Biochemist: The target is a cyclic nucleotide-binding domain-containing protein from Chytriomycetaceae: MNESLRMEIAAHNCKELIQKVNFLRREANDGRDELFVGRIATVLIACYFVPGDVIITQGEYFILSGTVDIIVNGNHVVSFNDGAFFGEVALIANIPRTATVQASSSCSMYRLTRPDFMRILTEFEDVKQRIDVIYNERMAKVKLEEEARKLAAGTAVIS

The starting minibinder is: SQKERLLAVVRAVLRAMARGDREEARRRFRELRRLFEEYEAEGASEEIRDLYRFARNMYFFFMP

Predicted starting complex, target first:
């Protein structure tokens, strides 16, 4: 395969992906947007699945085409399709260990591993800071929700 | 059953989020919370807890 053509296709898909994934957007106006795209495109791993395949969530997966089902303790809860993402960086969404991700169609995806992603983030402080802020805000909301729920439950018992 | 009722509300939250209906998603999440509190008081199974936690985490991830 022509290496230059493969990189051009990956770069195009990476630009589309970055526009759709809020925590990957550049906020610094430092002229390095194309470098960022190039870094990500270099480490994207093309993945293909057929209906019935179980997907082991290691890293982040971005669906180019196809549908996956999220199954929690044997119960289908939601499906993702073209343009969606899921995985370890979606840890803000916290897919539980008992969840199964299963292709329900033929799927074409990109995978971004955590070591590769963390390495790239050392070069792009604005993206790293955005991810840290989002993670901390989302975790704080979850903690406050659970504290409020536990307090309400304790009050009901007392009453 | 408790599972079937909770699962229906979980799906309702996620459907509303998928179509961008923030007010419906918020309303359905409040319903989910209330229903889970009821089941937790009755000794919710790990299955029930997993369904709730998944929906809660999805809600806070996609409702910034």
């Amino acid at each position: 395969m022509n290496e230059s053509l493969r990189m051009e296709i990956a770069a195009h898909n990476c630009k589309e992906l970055i526009q759709k994934v809020n925590f990957l957007r550049r906020e610094a106006n430092d002229g390095r947007d194309e470098l960022f795209v190039g870094r990500i495109a270099t480490v994207l791993i093309a993945c293909y699945f057929v209906p019935g395949d179980v997907i082991i969530t290691q890293g982040e997966y971005f669906i180019l085409s196809g549908t996956v089902d999220i199954i929690v303790n044997g119960n289908h809860v939601v499906s993702f399709n073209d343009g969606a993402f899921f995985g370890e960086v979606a840890l803000i969404a916290n897919i539980p260990r008992t969840a199964t991700v299963q292709a329900s169609s033929s799927c074409s995806m990109y995978r971004l591993t955590r070591p590769d992603f963390m390495r790239i983030l050392t070069e792009f402080e604005d993206v790293k800071q955005r991810i840290d802020v989002i993670y901390n805000e989302r975790m704080a909301k979850v903690k406050l929700e659970e504290e409020a729920r536990k307090l309400a439950a304790g009050t009901a018992v007392i009453s | 059953s408790q599972k079937e009722r909770l699962l229906a509300v979980v799906r309702a939250v996620l459907r509303a989020m998928a179509r961008g209906d923030r007010e419906e998603a918020r309303r359905r999440f409040r319903e989910l919370r209330r229903l889970f509190e009821e089941y937790e008081a009755e000794g919710a199974s790990e299955e029930i807890r997993d369904l709730y936690r998944f929906a809660r985490n999805m809600y806070f991830f996609f409702m910034p």

Structural biologist: Every structure and binding outcome here is a computational prediction, not a measurement.

Biochemist: The first round is Phe29Val + Asp50Ser. Phe29, on binder helix 2, touches target Glu145, while Asp50, on helix 3, hydrogen-bonds to target Asn73 and Thr98. What happens?

Structural biologist: The predicted effect is negative, so the starting design remains the current lead. No reliable pose emerges, though the shorter side chains may fail to reach their partners.

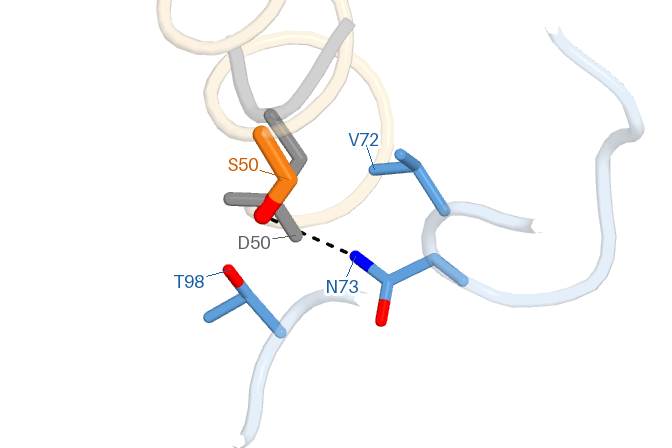
Asp50Ser, old side chain gray and new orange, with target Val72, Asn73 and Thr98 in blue. Each close-up shows one of several predicted models, with close polar atoms joined by dashes; the text goes by what most predictions agree on, which may be fewer bonds.

Biochemist: What about Phe36Gln, on helix 2, where the ring rests against target Arg149?

Structural biologist: It is predicted to be damaging. The binder's placement becomes uncertain; perhaps glutamine cannot replace the flat surface the ring offers arginine.

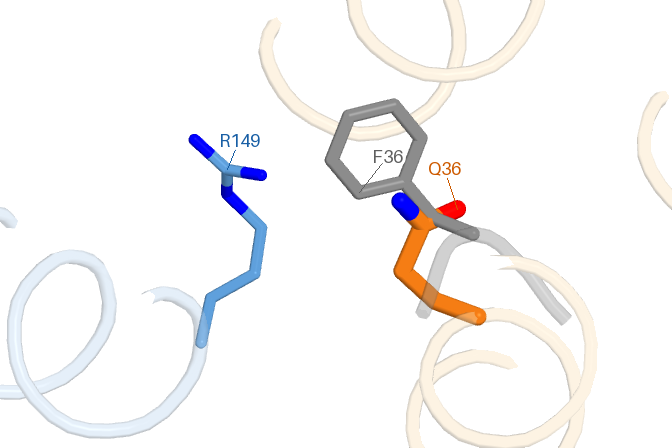
Phe36Gln beside target Arg149.

Biochemist: And Phe29Ile + Arg33Ser + Phe60Val? All the old residues meet target Glu145, Arg33 through a salt bridge. Arg33 also touches target Arg149, and Phe60, on helix 3, target Lys141 and Val142.

Structural biologist: That design is less likely to bind, by the model. Val60 keeps target Lys141 and Val142, but Ile29 and Ser33 make no lasting contact. Letting go of target Glu145 may be the cost.

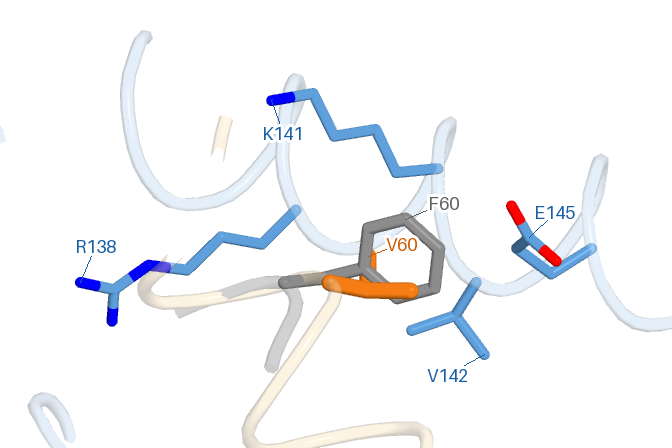
Phe60Val with target Lys141, Val142 and Glu145.

Biochemist: Asn57His + Phe60His replaces that same ring, plus a helix 3 asparagine touching target Ala93. How does it fare?

Structural biologist: The predicted effect is positive, and this becomes the current lead. His57 hydrogen-bonds to the target's Asn94 backbone and lies against its Pro96, while His60 keeps the phenylalanine's partners. The new bond may help, though neither substitution is tested alone.

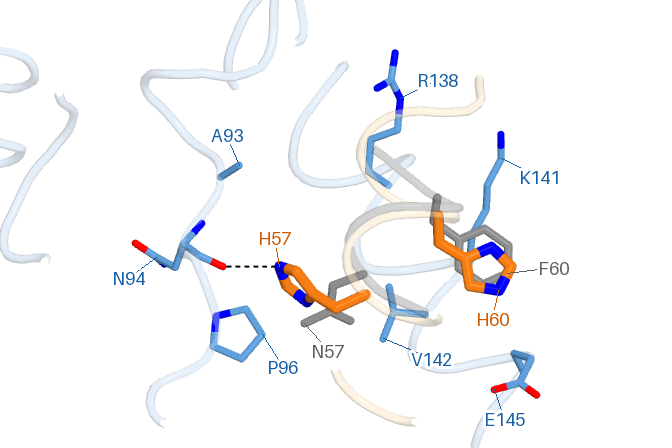
Asn57His + Phe60His with target Ala93, Asn94, Pro96, Lys141, Val142 and Glu145.

Biochemist: On helix 1, Arg11 hydrogen-bonds to the target's His76 backbone and touches its Val77. What does Arg11Phe do?

Structural biologist: It is predicted to be severely damaging, with no dependable pose. Phenylalanine's side chain cannot donate that hydrogen bond, which probably matters.

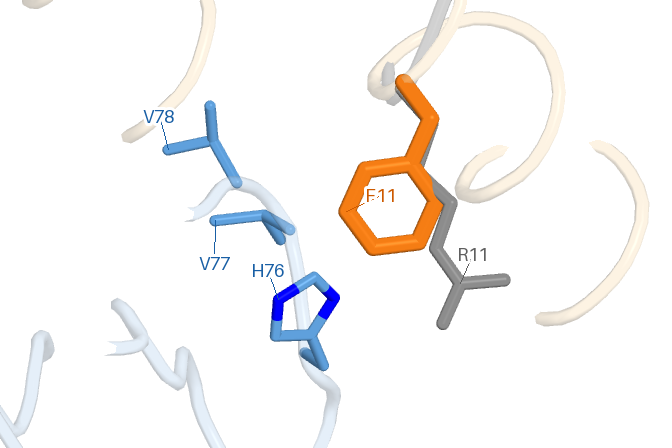
Arg11Phe, overlaid on the earlier pose, with target His76, Val77 and Val78.

Biochemist: Then Arg11Gln + Ala18Leu + Arg33Lys? The arginines engage target His76 and Glu145 respectively; Ala18, on helix 1, has no stable partner.

Structural biologist: Together they are predicted to be advantageous and are carried forward. Gln11 preserves the backbone bond, Lys33 the salt bridge, and Leu18 reaches target Val78 and Phe80. Extra hydrophobic contact is a plausible reason, but the credit cannot be divided.

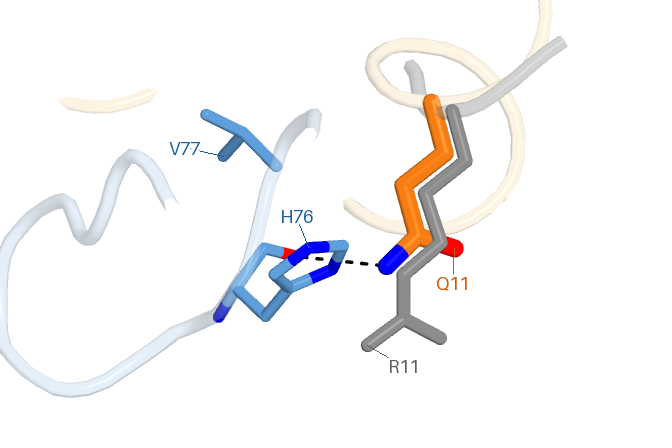
Arg11Gln with target His76 and Val77.

Biochemist: Consider Leu7Met + Glu40Arg + Phe61Tyr, on helices 1, 2 and 3. Leu7 touches target Asn75, Glu40 forms a salt bridge with target Arg149, and Phe61 nestles against target Tyr135, Arg138 and Met139.

Structural biologist: The predicted effect is strongly negative. Met7 adds target Val77, but Arg40 disengages and Tyr61 shifts toward target Ile92. Charge repulsion at 40 and a poorly accommodated hydroxyl at 61 could both contribute.

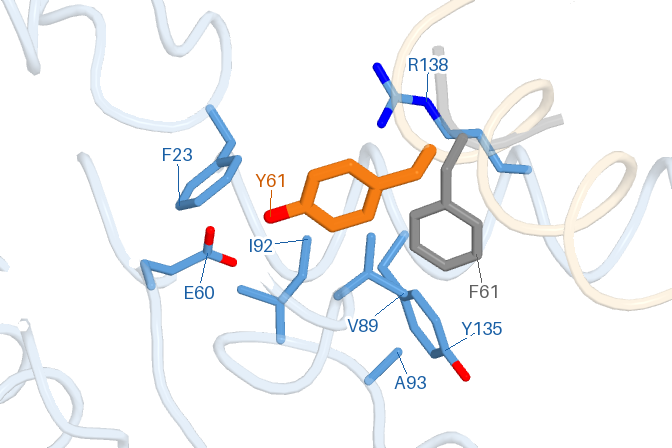
Phe61Tyr with target Ile92, Tyr135 and Arg138.

Biochemist: What of Lys3Tyr + Leu51Asn? Lys3, on helix 1, hydrogen-bonds to target Asn75; Leu51, on helix 3, covers target Val72.

Structural biologist: By the model, this variant is far less likely to bind. It cannot be placed reliably, so I can only suspect that asparagine suits the valine poorly, or that lysine's bond is missed.

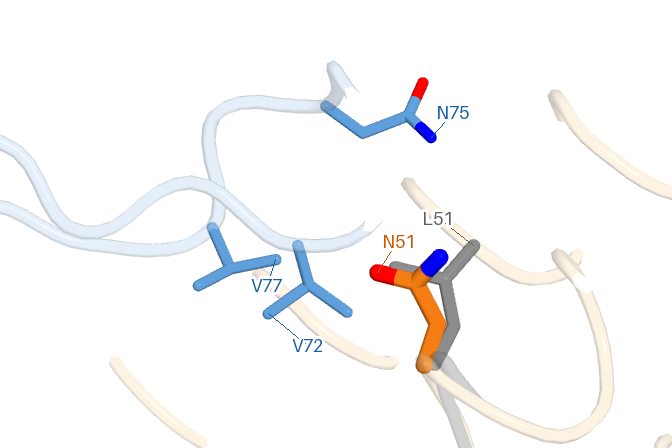
Leu51Asn, overlaid on the earlier pose, with target Val72, Asn75 and Val77.

Biochemist: Leu14, on helix 1, lies against target Val77 and Val78. How about Leu14Met?

Structural biologist: It is predicted to be tolerated, leaving the current lead unchanged. Methionine retains only target Val78, but apparently supplies enough hydrophobic surface.

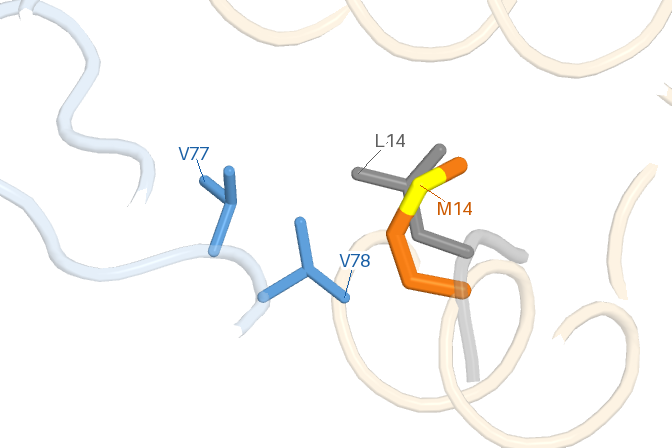
Leu14Met with target Val77 and Val78.

Biochemist: And His60Leu, where histidine meets target Lys141, Val142 and Glu145?

Structural biologist: The predicted effect is neutral, so His60 stays. Leucine touches target Val142 and Glu145, with a backbone hydrogen bond to target Lys141, suggesting that a ring is dispensable here.

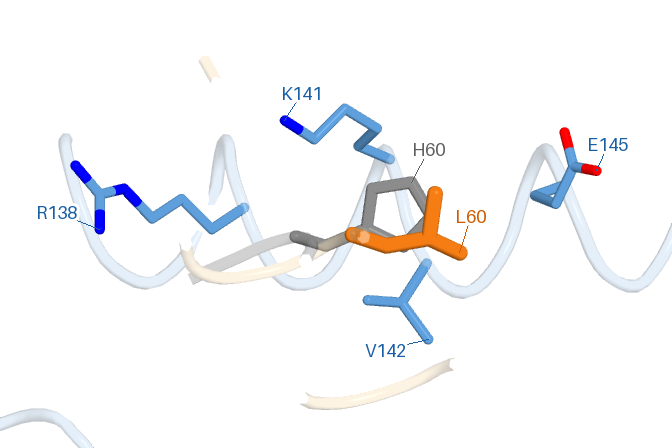
His60Leu with target Lys141, Val142 and Glu145.

Biochemist: This round brings Val10Phe + Glu40Lys. Val10, on helix 1, touches target Val77, and Glu40 pairs with target Arg149.

Structural biologist: The pair is predicted to be highly damaging, and no convincing pose appears. The ring may crowd the target's strand, while lysine would put a positive charge beside its arginine.

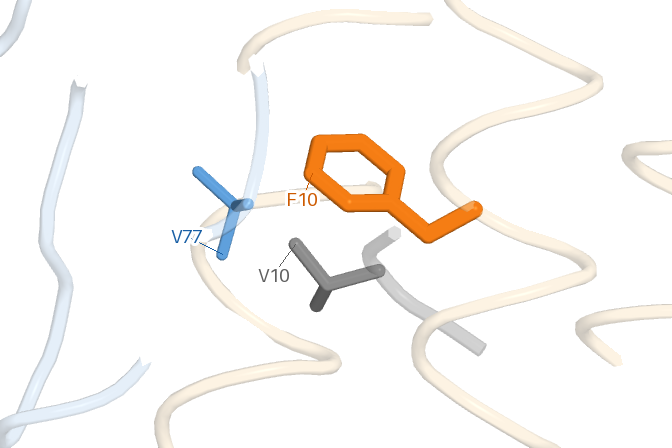
Val10Phe beside target Val77.

Biochemist: What does Phe61Met do where the ring meets target Tyr135, Arg138 and Met139?

Structural biologist: Binding is about as likely, by the model, and Phe61 stays. Methionine keeps those partners and a backbone hydrogen bond to target Arg138, presumably because its flexible, nonpolar chain fills similar space.

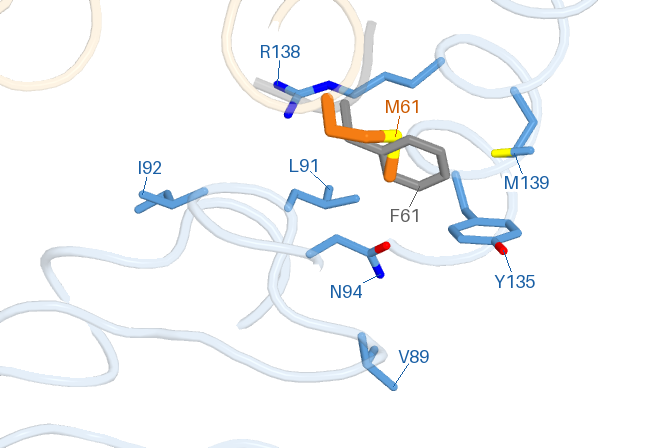
Phe61Met with target Tyr135, Arg138 and Met139.

Biochemist: In the current lead, Phe29 has no consistent target contact. What follows from Phe29Tyr?

Structural biologist: The predicted effect is positive, making this the current lead. Tyr29 rests against target Glu145 and hydrogen-bonds to it. The added hydroxyl, a good donor for a carboxylate, is the likely reason.

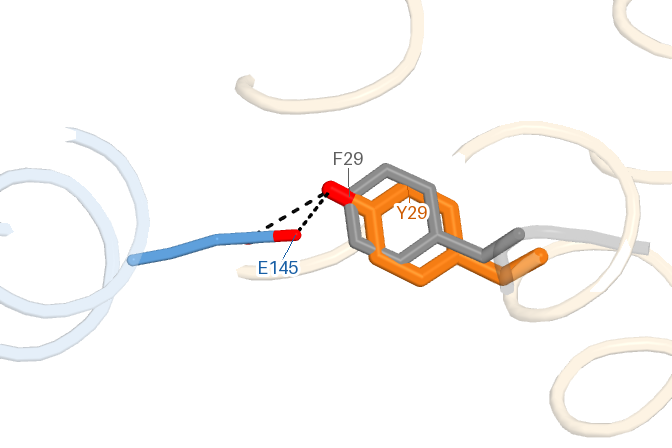
Phe29Tyr beside target Glu145.

Biochemist: And Tyr29Gln + Lys33Leu + Phe61Tyr? Tyr29 and Lys33 hold target Glu145; Phe61 still meets target Tyr135, Arg138 and Met139.

Structural biologist: That combination is predicted to be damaging. Gln29 and Leu33 lose their hold, and Tyr61 only grazes target Phe23, Phe85 and Arg138. Either releasing the glutamate or displacing the ring could explain it.

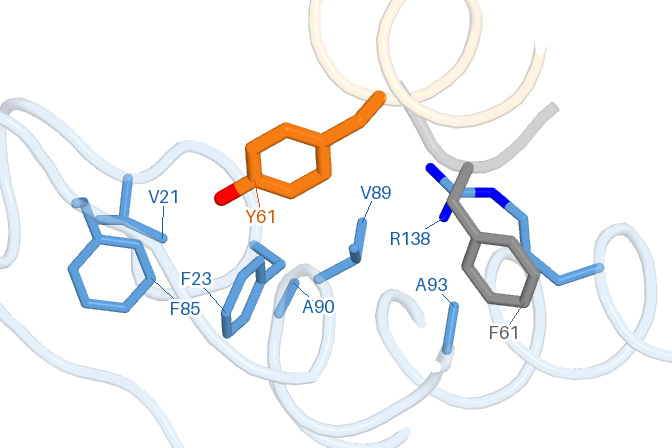
Phe61Tyr with target Phe23, Phe85 and Arg138.

Biochemist: How about Gln11Tyr + His57Tyr? The old residues hydrogen-bond to the target backbone at His76 and Asn94, respectively.

Structural biologist: Binding becomes much less likely, by the model. The tyrosines still touch target Val77 and Pro96, but both bonds vanish, as does binder Lys3's bond to target Asn75. Tyrosine's hydroxyl probably sits in the wrong place to substitute.

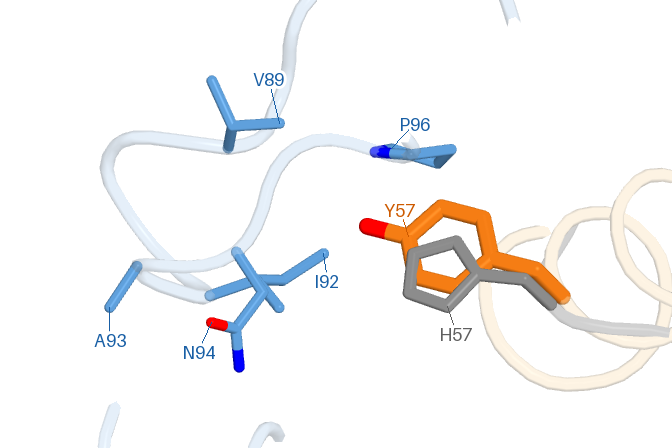
His57Tyr with target Asn94 and Pro96.

Biochemist: Phe61Met returns, now alongside Tyr29, with the old ring against the same target residues. What happens here?

Structural biologist: Again it is predicted to be tolerated, without being adopted. Met61 trades target Tyr135 for Val89 while keeping Arg138 and Met139, so this pocket seems to accept different nonpolar shapes.

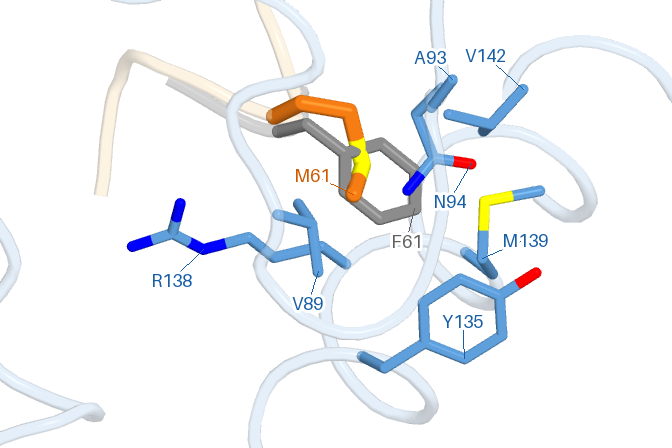
Phe61Met with target Val89, Tyr135, Arg138 and Met139.

Biochemist: Next door on helix 3, Phe62 touches target Phe85. What about Phe62Tyr?

Structural biologist: The predicted effect is neutral, and Phe62 remains. Tyr62 merely brushes target Ala90 and Arg138, which suggests the original aromatic contact contributes little.

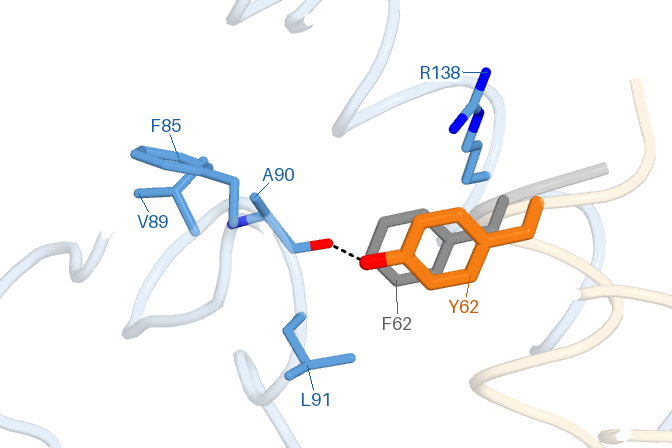
Phe62Tyr with target Phe85, Ala90 and Arg138.

Biochemist: Take Leu14Met + Leu51Phe + His60Arg. Leu14 touches target Val77 and Val78, Leu51 target Val72, and His60 target Lys141, Val142 and Glu145, hydrogen-bonding to that glutamate.

Structural biologist: The predicted effect is negative. Met14 loses target Val77, and Phe51 adds target Asn75. Arg60 forms a salt bridge with target Glu145, while binder Tyr29 loses that partner. Competition for the glutamate is plausible, though bulk at 51 may also hurt.

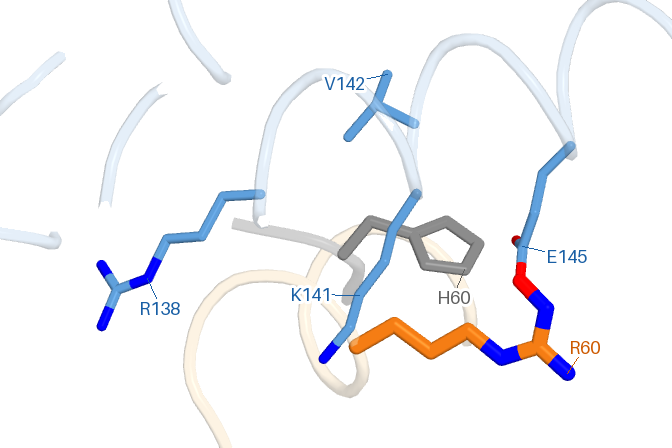
His60Arg with target Lys141, Val142 and Glu145.

Biochemist: And Leu51Met + Phe54Leu, on helix 3? Leu51 meets target Val72, while Phe54 sits among target Ile70, Val72, Val77, Pro96 and Ala99.

Structural biologist: This design is less likely to bind, by the model. Met51 keeps its partner, but Leu54 retains only target Val77, probably leaving the hydrophobic pocket underfilled.

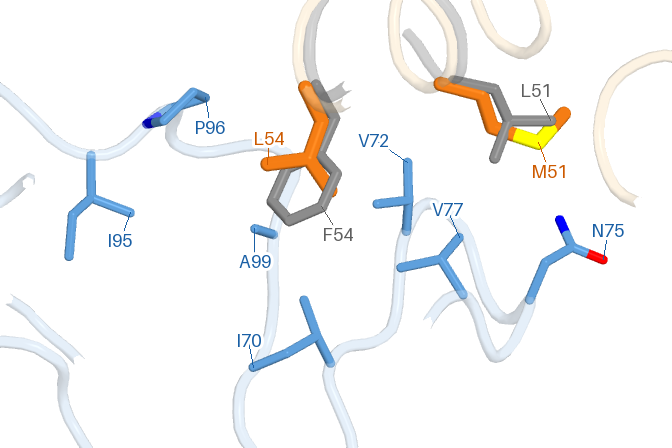
Leu51Met + Phe54Leu with target Ile70, Val72, Val77, Pro96 and Ala99.

Biochemist: Which design comes out best overall?

Structural biologist: The one carrying Arg11Gln + Ala18Leu + Phe29Tyr + Arg33Lys + Asn57His + Phe60His. Its interface is confidently predicted, and by the model it is far more likely to bind than the start.

Its sequence is: SQKERLLAVVQAVLRAMLRGDREEARRRYRELKRLFEEYEAEGASEEIRDLYRFARHMYHFFMP

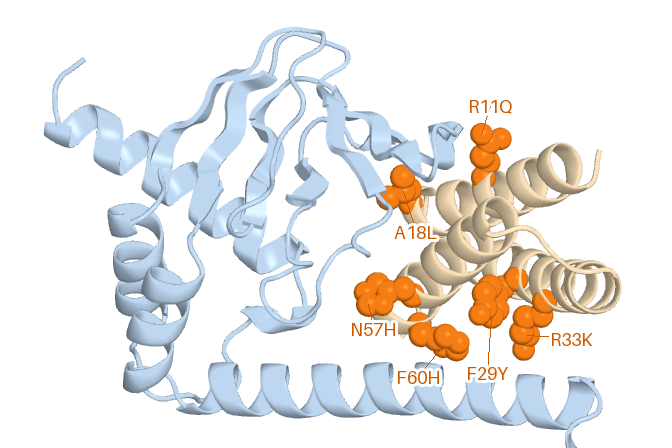
The final complex, target pale blue and binder pale orange, with side chains that differ from the start as orange spheres.

Biochemist: So what does this target want from a binder?

Structural biologist: The predictions favor nonpolar cover for the target's strands, from binder Val10, Leu14, Leu18, Leu51 and the large ring of Phe54. Beside these, they favor side chains that hydrogen-bond to the target backbone: glutamine or arginine at 11, and histidine at 57.

Along the target's helix, they favor binder Tyr29 and a positive residue at 33 facing target Glu145, binder Phe36 and Glu40 facing target Arg149, and phenylalanine or methionine at binder position 61. Binder positions 14, 60 and 62 allow some variation.

They disfavor aromatic rings at 11 and glutamine at 36. Positive charge at 40, tyrosine at 57 or 61, and smaller residues at 29, 33 or 54 also look worth avoiding, though that evidence comes only from combined substitutions.